Our target was a VRR-NUC domain-containing protein from Erysipelotrichaceae, or possibly one domain of it. Its binding site spanned several strands, the neighbouring loops and a helical surface.

Here is the target sequence: MIENQVENYLIKKVSALGGKAWKFVSPGNAGVPDRLITYNSKAFFVEVKRPGGKPRALQKATVAQIRATGMKVYCISTKAQVDELTNLMRSGIIPEERHFDRI

And here is the starting design, an 84-residue minibinder: MPKYLRRFFRIAEEIVEFLAKRKGLKIDAKEVIEEARREWERWARRNGIPILPLYSKKDPLGKFLQAMAILATAVRIVLEADPQ

The predicted pose of the binder on its target:
């Protein structure tokens, strides 16, 4: 429930900037980044942290593959982090991933 | 191809087209995604990452994750392309 509130807040704040949060429907267990955010001519993946199970090796490998392309993958869990991310987006700043939660 | 992957790649084409349009690029989204697939496969072979046959019904989560990596590669290709 709290993670749904954070995810809904992310969607709202990105849309308010004129960006778009693209949703993917995964088969089975989620634990993968399921949003790609596009804003101006930039894009990055976001995972909203959820409690529960984790095929950790598979998730870590996929995130590493995505990051190897040069794409950022951010992990967030709070509305304050959504505010921080969207403020940086507005300013044209691409933060380091460790600025947010670890994957 | 399983239905969830067909849906994923339809969305991937929309994303590629959206980004290309914003950069003023004339591109074929299906061709960009195919190039991304080939580039990702070369990377996977170099790094010992298994390449799953996307038409198989086995390992749907692994295939979905592979498809996400392909999309990330396609997005990079579009974002790095030189606009006309």
């Amino acid at each position: 429930m709290i993670e749904n509130q954070v995810e809904n807040y992310l969607i709202k704040k990105v849309s308010a900037l004129g960006g778009k949060a693209w949703k993917f429907v995964s088969p089975g267990n989620a634990g993968v980044p399921d949003r790609l955010i596009t804003y101006n001519s930039k894009a990055f993946f976001v995972e909203v942290k959820r409690p529960g199970g984790k095929p950790r090796a598979l998730q870590k490998a996929t995130v590493a593959q995505i990051r190897a392309t040069g794409m950022k993958v951010y992990c967030i869990s709070t509305k304050a982090q959504v505010d921080e991310l969207t403020n940086l987006m507005r300013s044209g700043i691409i933060p380091e991933e460790r600025h947010f939660d670890r994957i | 191809m399983p239905k969830y992957l067909r849906r994923f790649f339809r969305i991937a084409e929309e994303i590629v087209e959206f980004l290309a349009k914003r950069k003023g690029l004339k591109i074929d989204a299906k061709e960009v995604i195919e190039e991304a697939r080939r580039e990702w496969e070369r990377w996977a072979r170099r790094n010992g990452i298994p390449i799953l046959p996307l038409y198989s019904k086995k390992d749907p989560l692994g295939k979905f994750l592979q498809a996400m990596a392909i999309l990330a590669t396609a997005v990079r290709i579009v974002l790095e392309a030189d606009p006309q």

On the target, the strands presented W22, L36, T38 and F45, a loop ran from F24 to P33, and the helical surface carried L58, T62, Q65 and I66. The binder's first helix lay against the target's W22 and F24, its second met Q65, and its third reached across the site.

All structures and effects on binding were estimated computationally, and none was measured. Each variant was made from the working design, meaning the best one so far, and compared with it.

We begin in helix 1 with E14Y, which was predicted to bind much more weakly. The glutamate had only grazed the target's W22, whereas the tyrosine lay against F24 and S26 and hydrogen-bonded to the backbone of V25. Meanwhile, binder I11 lost target F24, and binder M68 lost target P33. The ring may have made its contacts at the expense of the surrounding fit.

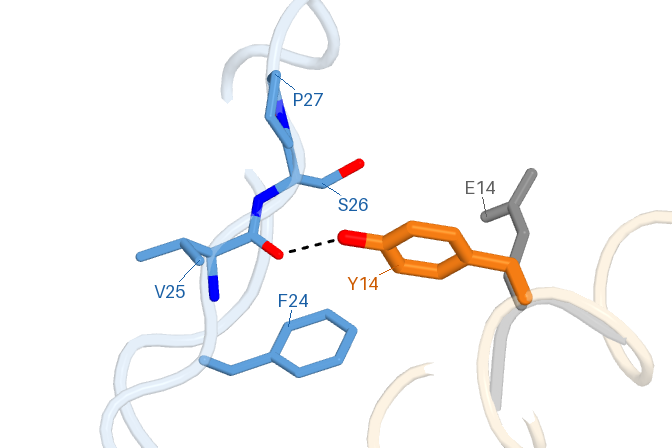
E14Y is shown by target F24, V25, S26 and P27, with the old binder laid onto the new pose, the old side chain gray, the new one orange and target residues blue. Throughout, dashed lines are the polar contacts of just the one model drawn; the description keeps to bonds found in a majority of the models.

In helix 3, L65F was predicted to be severely damaging. The leucine had sat among the target's V32, L58 and T62, and with phenylalanine the binder could not be placed reliably. A rigid ring was probably too bulky for that space.

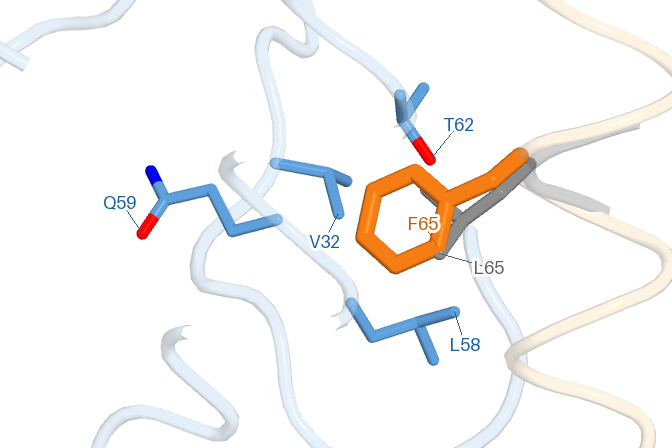
L65F is laid onto the earlier pose, beside target V32, L58, Q59 and T62.

F18L, in helix 1, also gave much weaker predicted binding. The phenylalanine had rested against the target's W22, and the variant had no dependable bound arrangement. This version of the binder may have relied on contact between the two aromatic side chains.

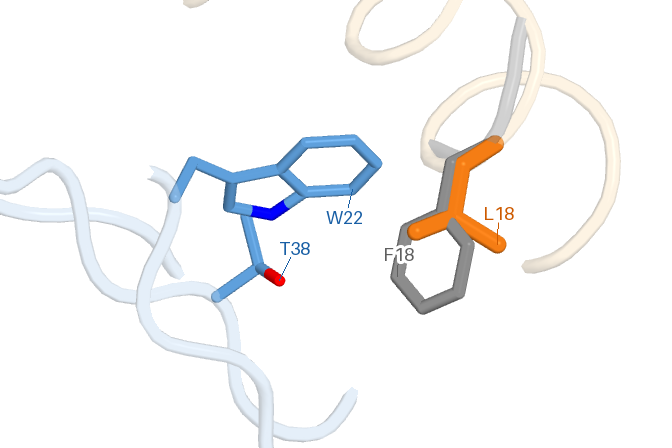
F18L is overlaid on the earlier pose, near target W22 and T38.

Combining F18N with L71R in helix 3 was predicted to do great damage. The original side chains had covered the target's W22 and F24, respectively, and no convincing complex emerged without them. Polar replacements plausibly suited this aromatic patch poorly, though their separate effects were unresolved.

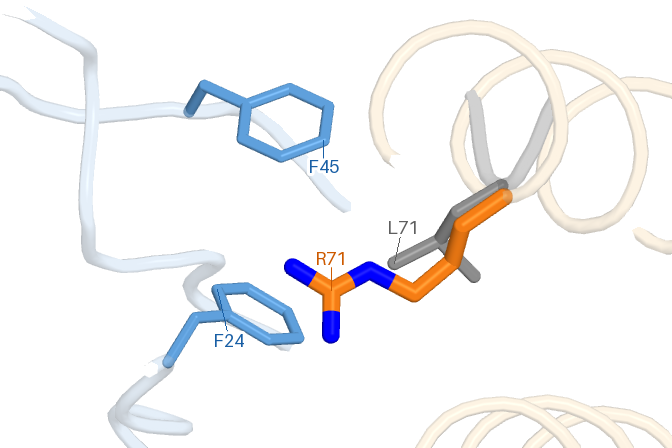
L71R is laid onto the earlier pose, beside target F24 and F45.

The variant carrying R46K and L61E was predicted to bind more tightly. Position 46, in helix 2, made no lasting target contact with either side chain. In helix 3, L61 had touched the target's L58, while the glutamate formed a salt bridge with R56 and a hydrogen bond to the backbone of N29. Those polar interactions seemed the likelier explanation, although neither mutation was tested alone and binder M68 lost target P33. Both mutations entered the working design.

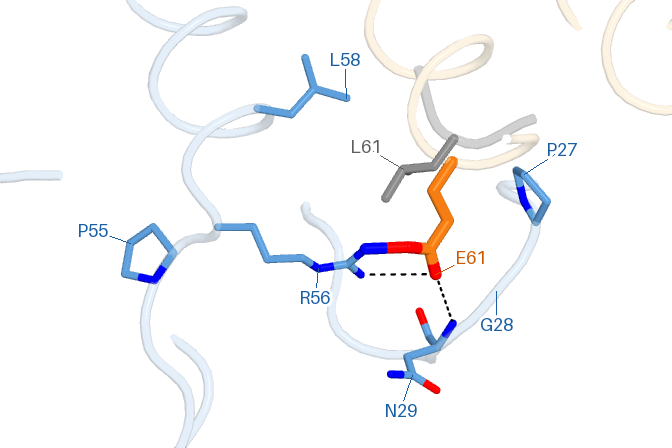
L61E is shown with target residues including N29, R56 and L58.

Back in helix 1, F8V with I15W was predicted to bind far more weakly. Binder F8 had met the target's F24, and I15 had nestled among W22, F24 and L36. No reliable complex was obtained. Shrinking one side chain could have left a gap, and enlarging the other could have crowded the patch.

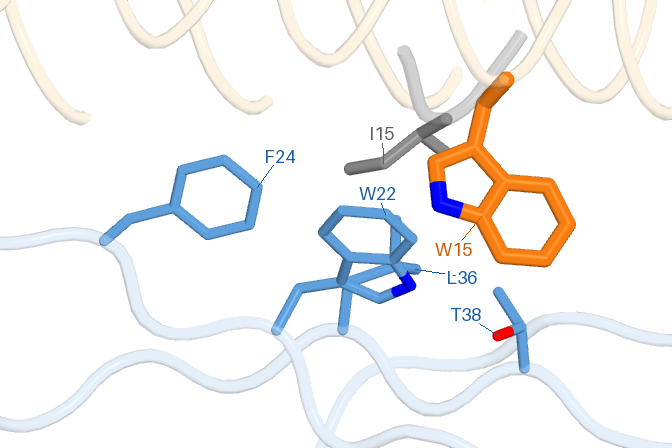
I15W is shown among target W22, F24, L36 and T38.

For L19K, further along that helix, the prediction was severe damage. The leucine had leaned on the target's T38, and the lysine variant could not be positioned with confidence. Partly burying a charge may have been costly.

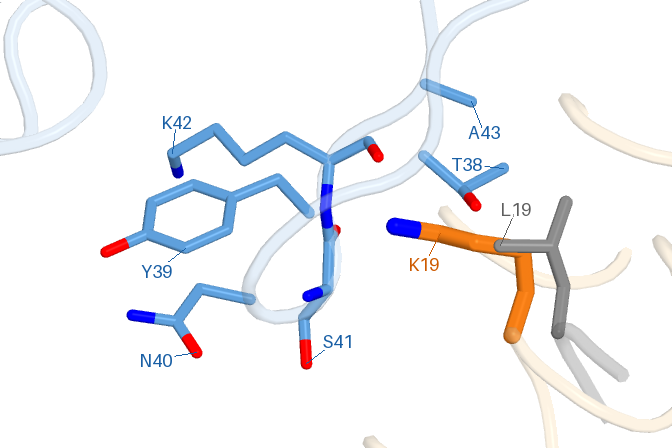
L19K is shown beside the target stretch from T38 to A43.

Together, I11V and I15E in helix 1 were predicted to weaken binding greatly. I11 had contacted the target's F24, but valine merely brushed K23. The glutamate still lay against target W22, F24 and L36, and binder F18 gained target K20. Keeping the same neighbours need not preserve an interaction: a carboxylate gives up water for little return on a hydrophobic surface. That cost, the shorter valine or both could explain the result.

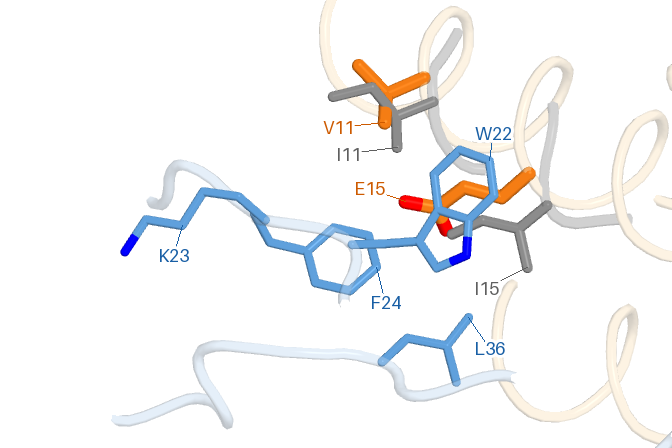
I11V and I15E are shown with target W22, K23, F24 and L36.

With L65A, the binder was predicted to bind more tightly. Leucine had touched the target's L58 and T62, and alanine kept only T62, while binder F64 gained target A30. Given the phenylalanine result, a small side chain here may have let helix 3 settle more comfortably. L65A was carried forward.

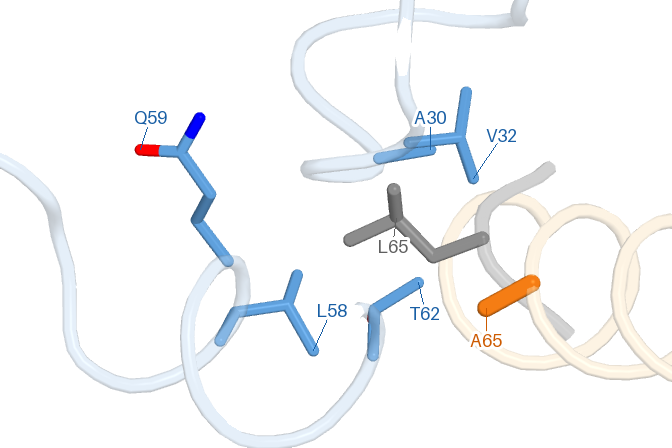
L65A is shown near target A30, V32, L58, Q59 and T62.

L19A led to weaker predicted binding. Alanine lost the leucine's contact with target T38 and found no steady substitute. The penalty was milder than with lysine, consistent with this position preferring a sizeable nonpolar side chain.

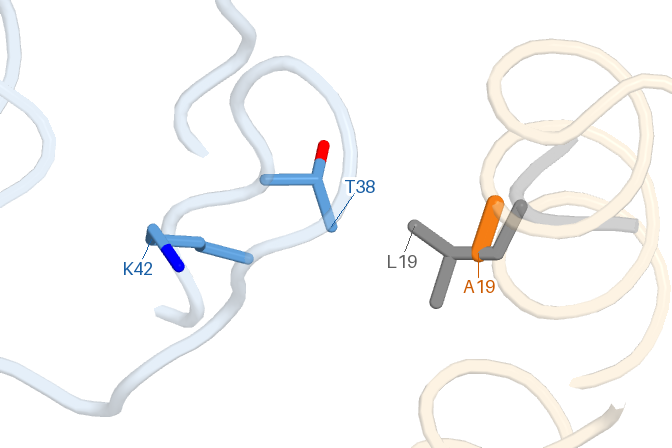
L19A is shown beside target T38 and K42.

Near the end of helix 3, L79F was predicted to be damaging. The ring kept the leucine's contacts with target K42 and A43 and added S41, so the contacts alone did not explain the decline.

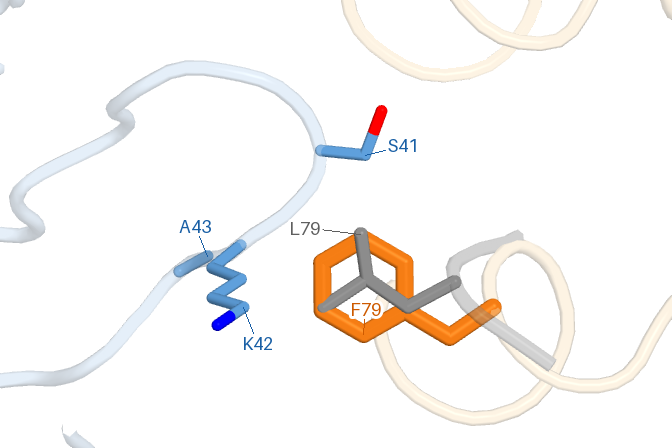
L79F is shown with target S41, K42 and A43.

At the same position, L79M was predicted to be tolerated, with essentially no change. Methionine met the target's K42 and A43 as leucine had, perhaps because a flexible chain fitted more easily than a ring. The working design kept leucine.

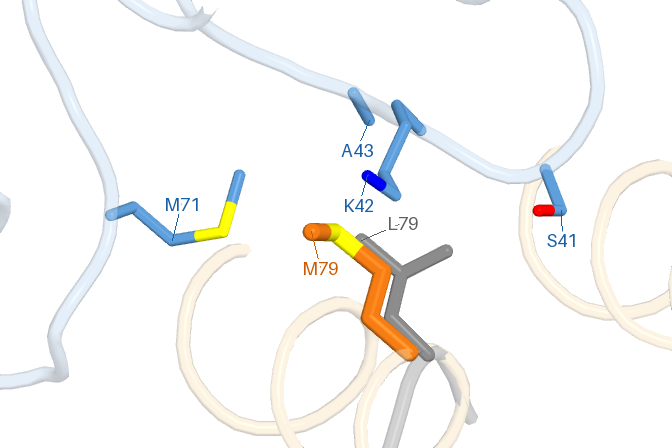
L79M is shown near target S41, K42, A43 and M71.

The charge reversal D82K left predicted binding about the same. This binder loop position had no stable contact with the target in either form, and the mutation was not kept.

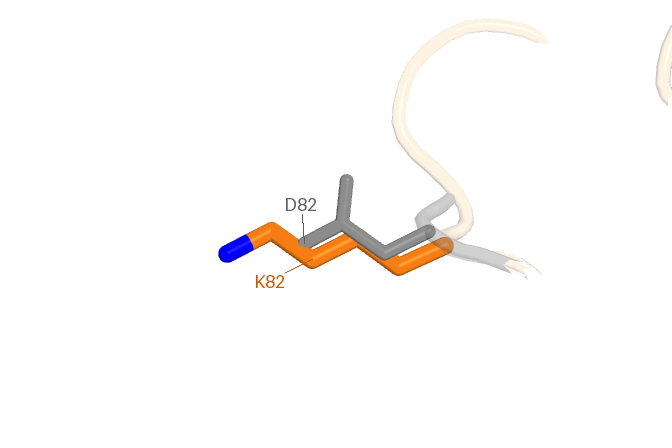
D82K is shown with no target residue close enough to draw.

A72M, in helix 3, was predicted to bind much more weakly. Alanine had sat against the target's F45 and T69, whereas methionine reached L36, F45, I66 and M71. Elsewhere, binder E61 and F64 lost their packing against target N29 and A30, respectively. The longer side chain may have levered the helix away from that loop.

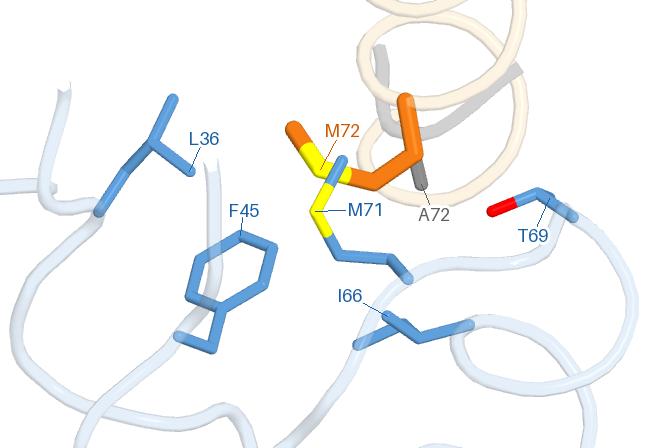
A72M is shown among target L36, F45, I66, T69 and M71.

Pairing F18L with F64Y was predicted to be neutral. Leucine kept the target's W22 but lost T38. In helix 3, tyrosine retained the phenylalanine's contacts along the target loop and added a hydrogen bond to the V25 backbone, while binder I11 gained target W22. Recall that F18L alone had been predicted to be very damaging. The tyrosine may have compensated, but the working design had also changed since then. Neither mutation was retained.

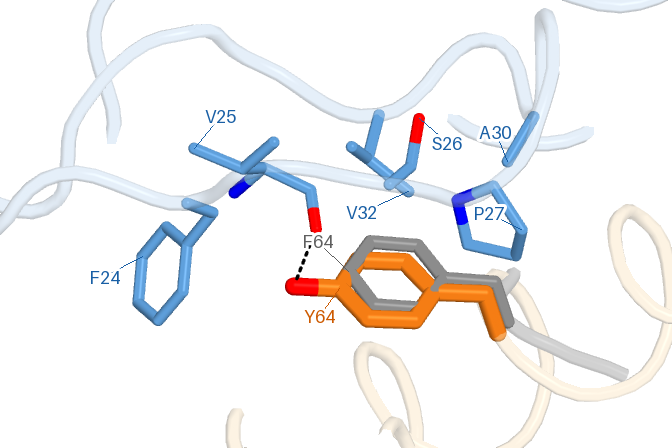
F64Y is shown against target F24 to P27, A30 and V32.

A69V, in helix 3, was predicted to be advantageous. Alanine had scarcely reached the target's T69, while valine rested against Q65. Binder W40 gained a hydrogen bond to that same glutamine, and binder R76 gained contact with target M71. Binder A72 exchanged target T69 for I66, which binder M68 no longer touched. A little extra bulk apparently improved the seating on the target's helical surface, and V69 joined the working design.

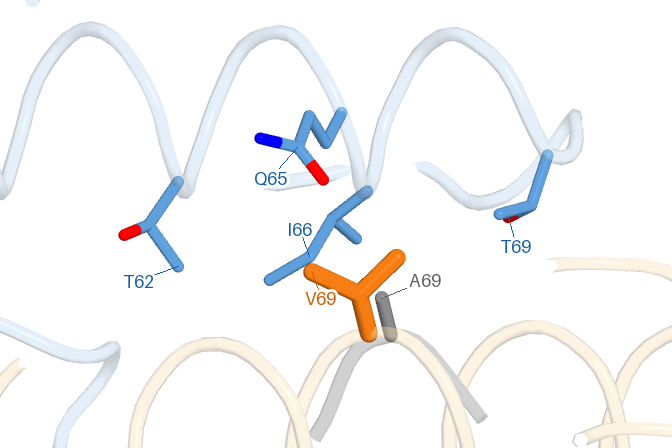
A69V is shown beside target T62, Q65, I66 and T69.

In helix 1, R7V was predicted to be tolerated without benefit. Arginine had only skimmed the target's V25, and valine made no persistent contact, so there was probably little to lose. The arginine stayed.

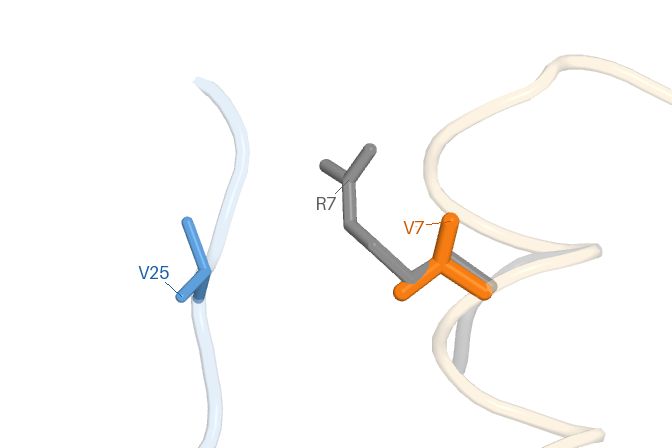
R7V is shown near target V25.

The best design overall therefore carried R46K, L61E, L65A and A69V. It was predicted to bind much more tightly than the start, with a confidently modelled interface.

Here is its sequence: MPKYLRRFFRIAEEIVEFLAKRKGLKIDAKEVIEEARREWERWARKNGIPILPLYSKKDPEGKFAQAMVILATAVRIVLEADPQ

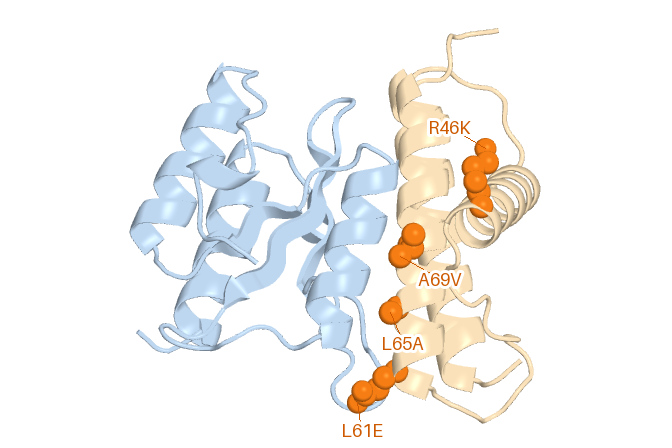
The whole final complex is shown with the target pale blue, the binder pale orange and the side chains that differ from the start as orange spheres.

So what did this target want from a binder? The predictions favored hydrophobic cover for its W22, F24, L36 and T38, supplied by binder F8, I15, F18, L19 and L71, although only F18 and L19 were changed on their own. Along the target loop, they favored an aromatic residue at binder position 64 and, probably, glutamate at 61, within reach of target R56 and N29.

Elsewhere in helix 3, the predictions favored careful sizing: alanine at 65 and 72, valine at 69, and leucine or methionine at 79. Binder W40 and W43, never varied, covered target Q65, while binder positions 7 and 82 accepted the changes tried. The things to avoid were bulky side chains at 14, 65 and 72, a ring at 79, a short or charged residue at 19 and, most likely, charge against the target's aromatic patch.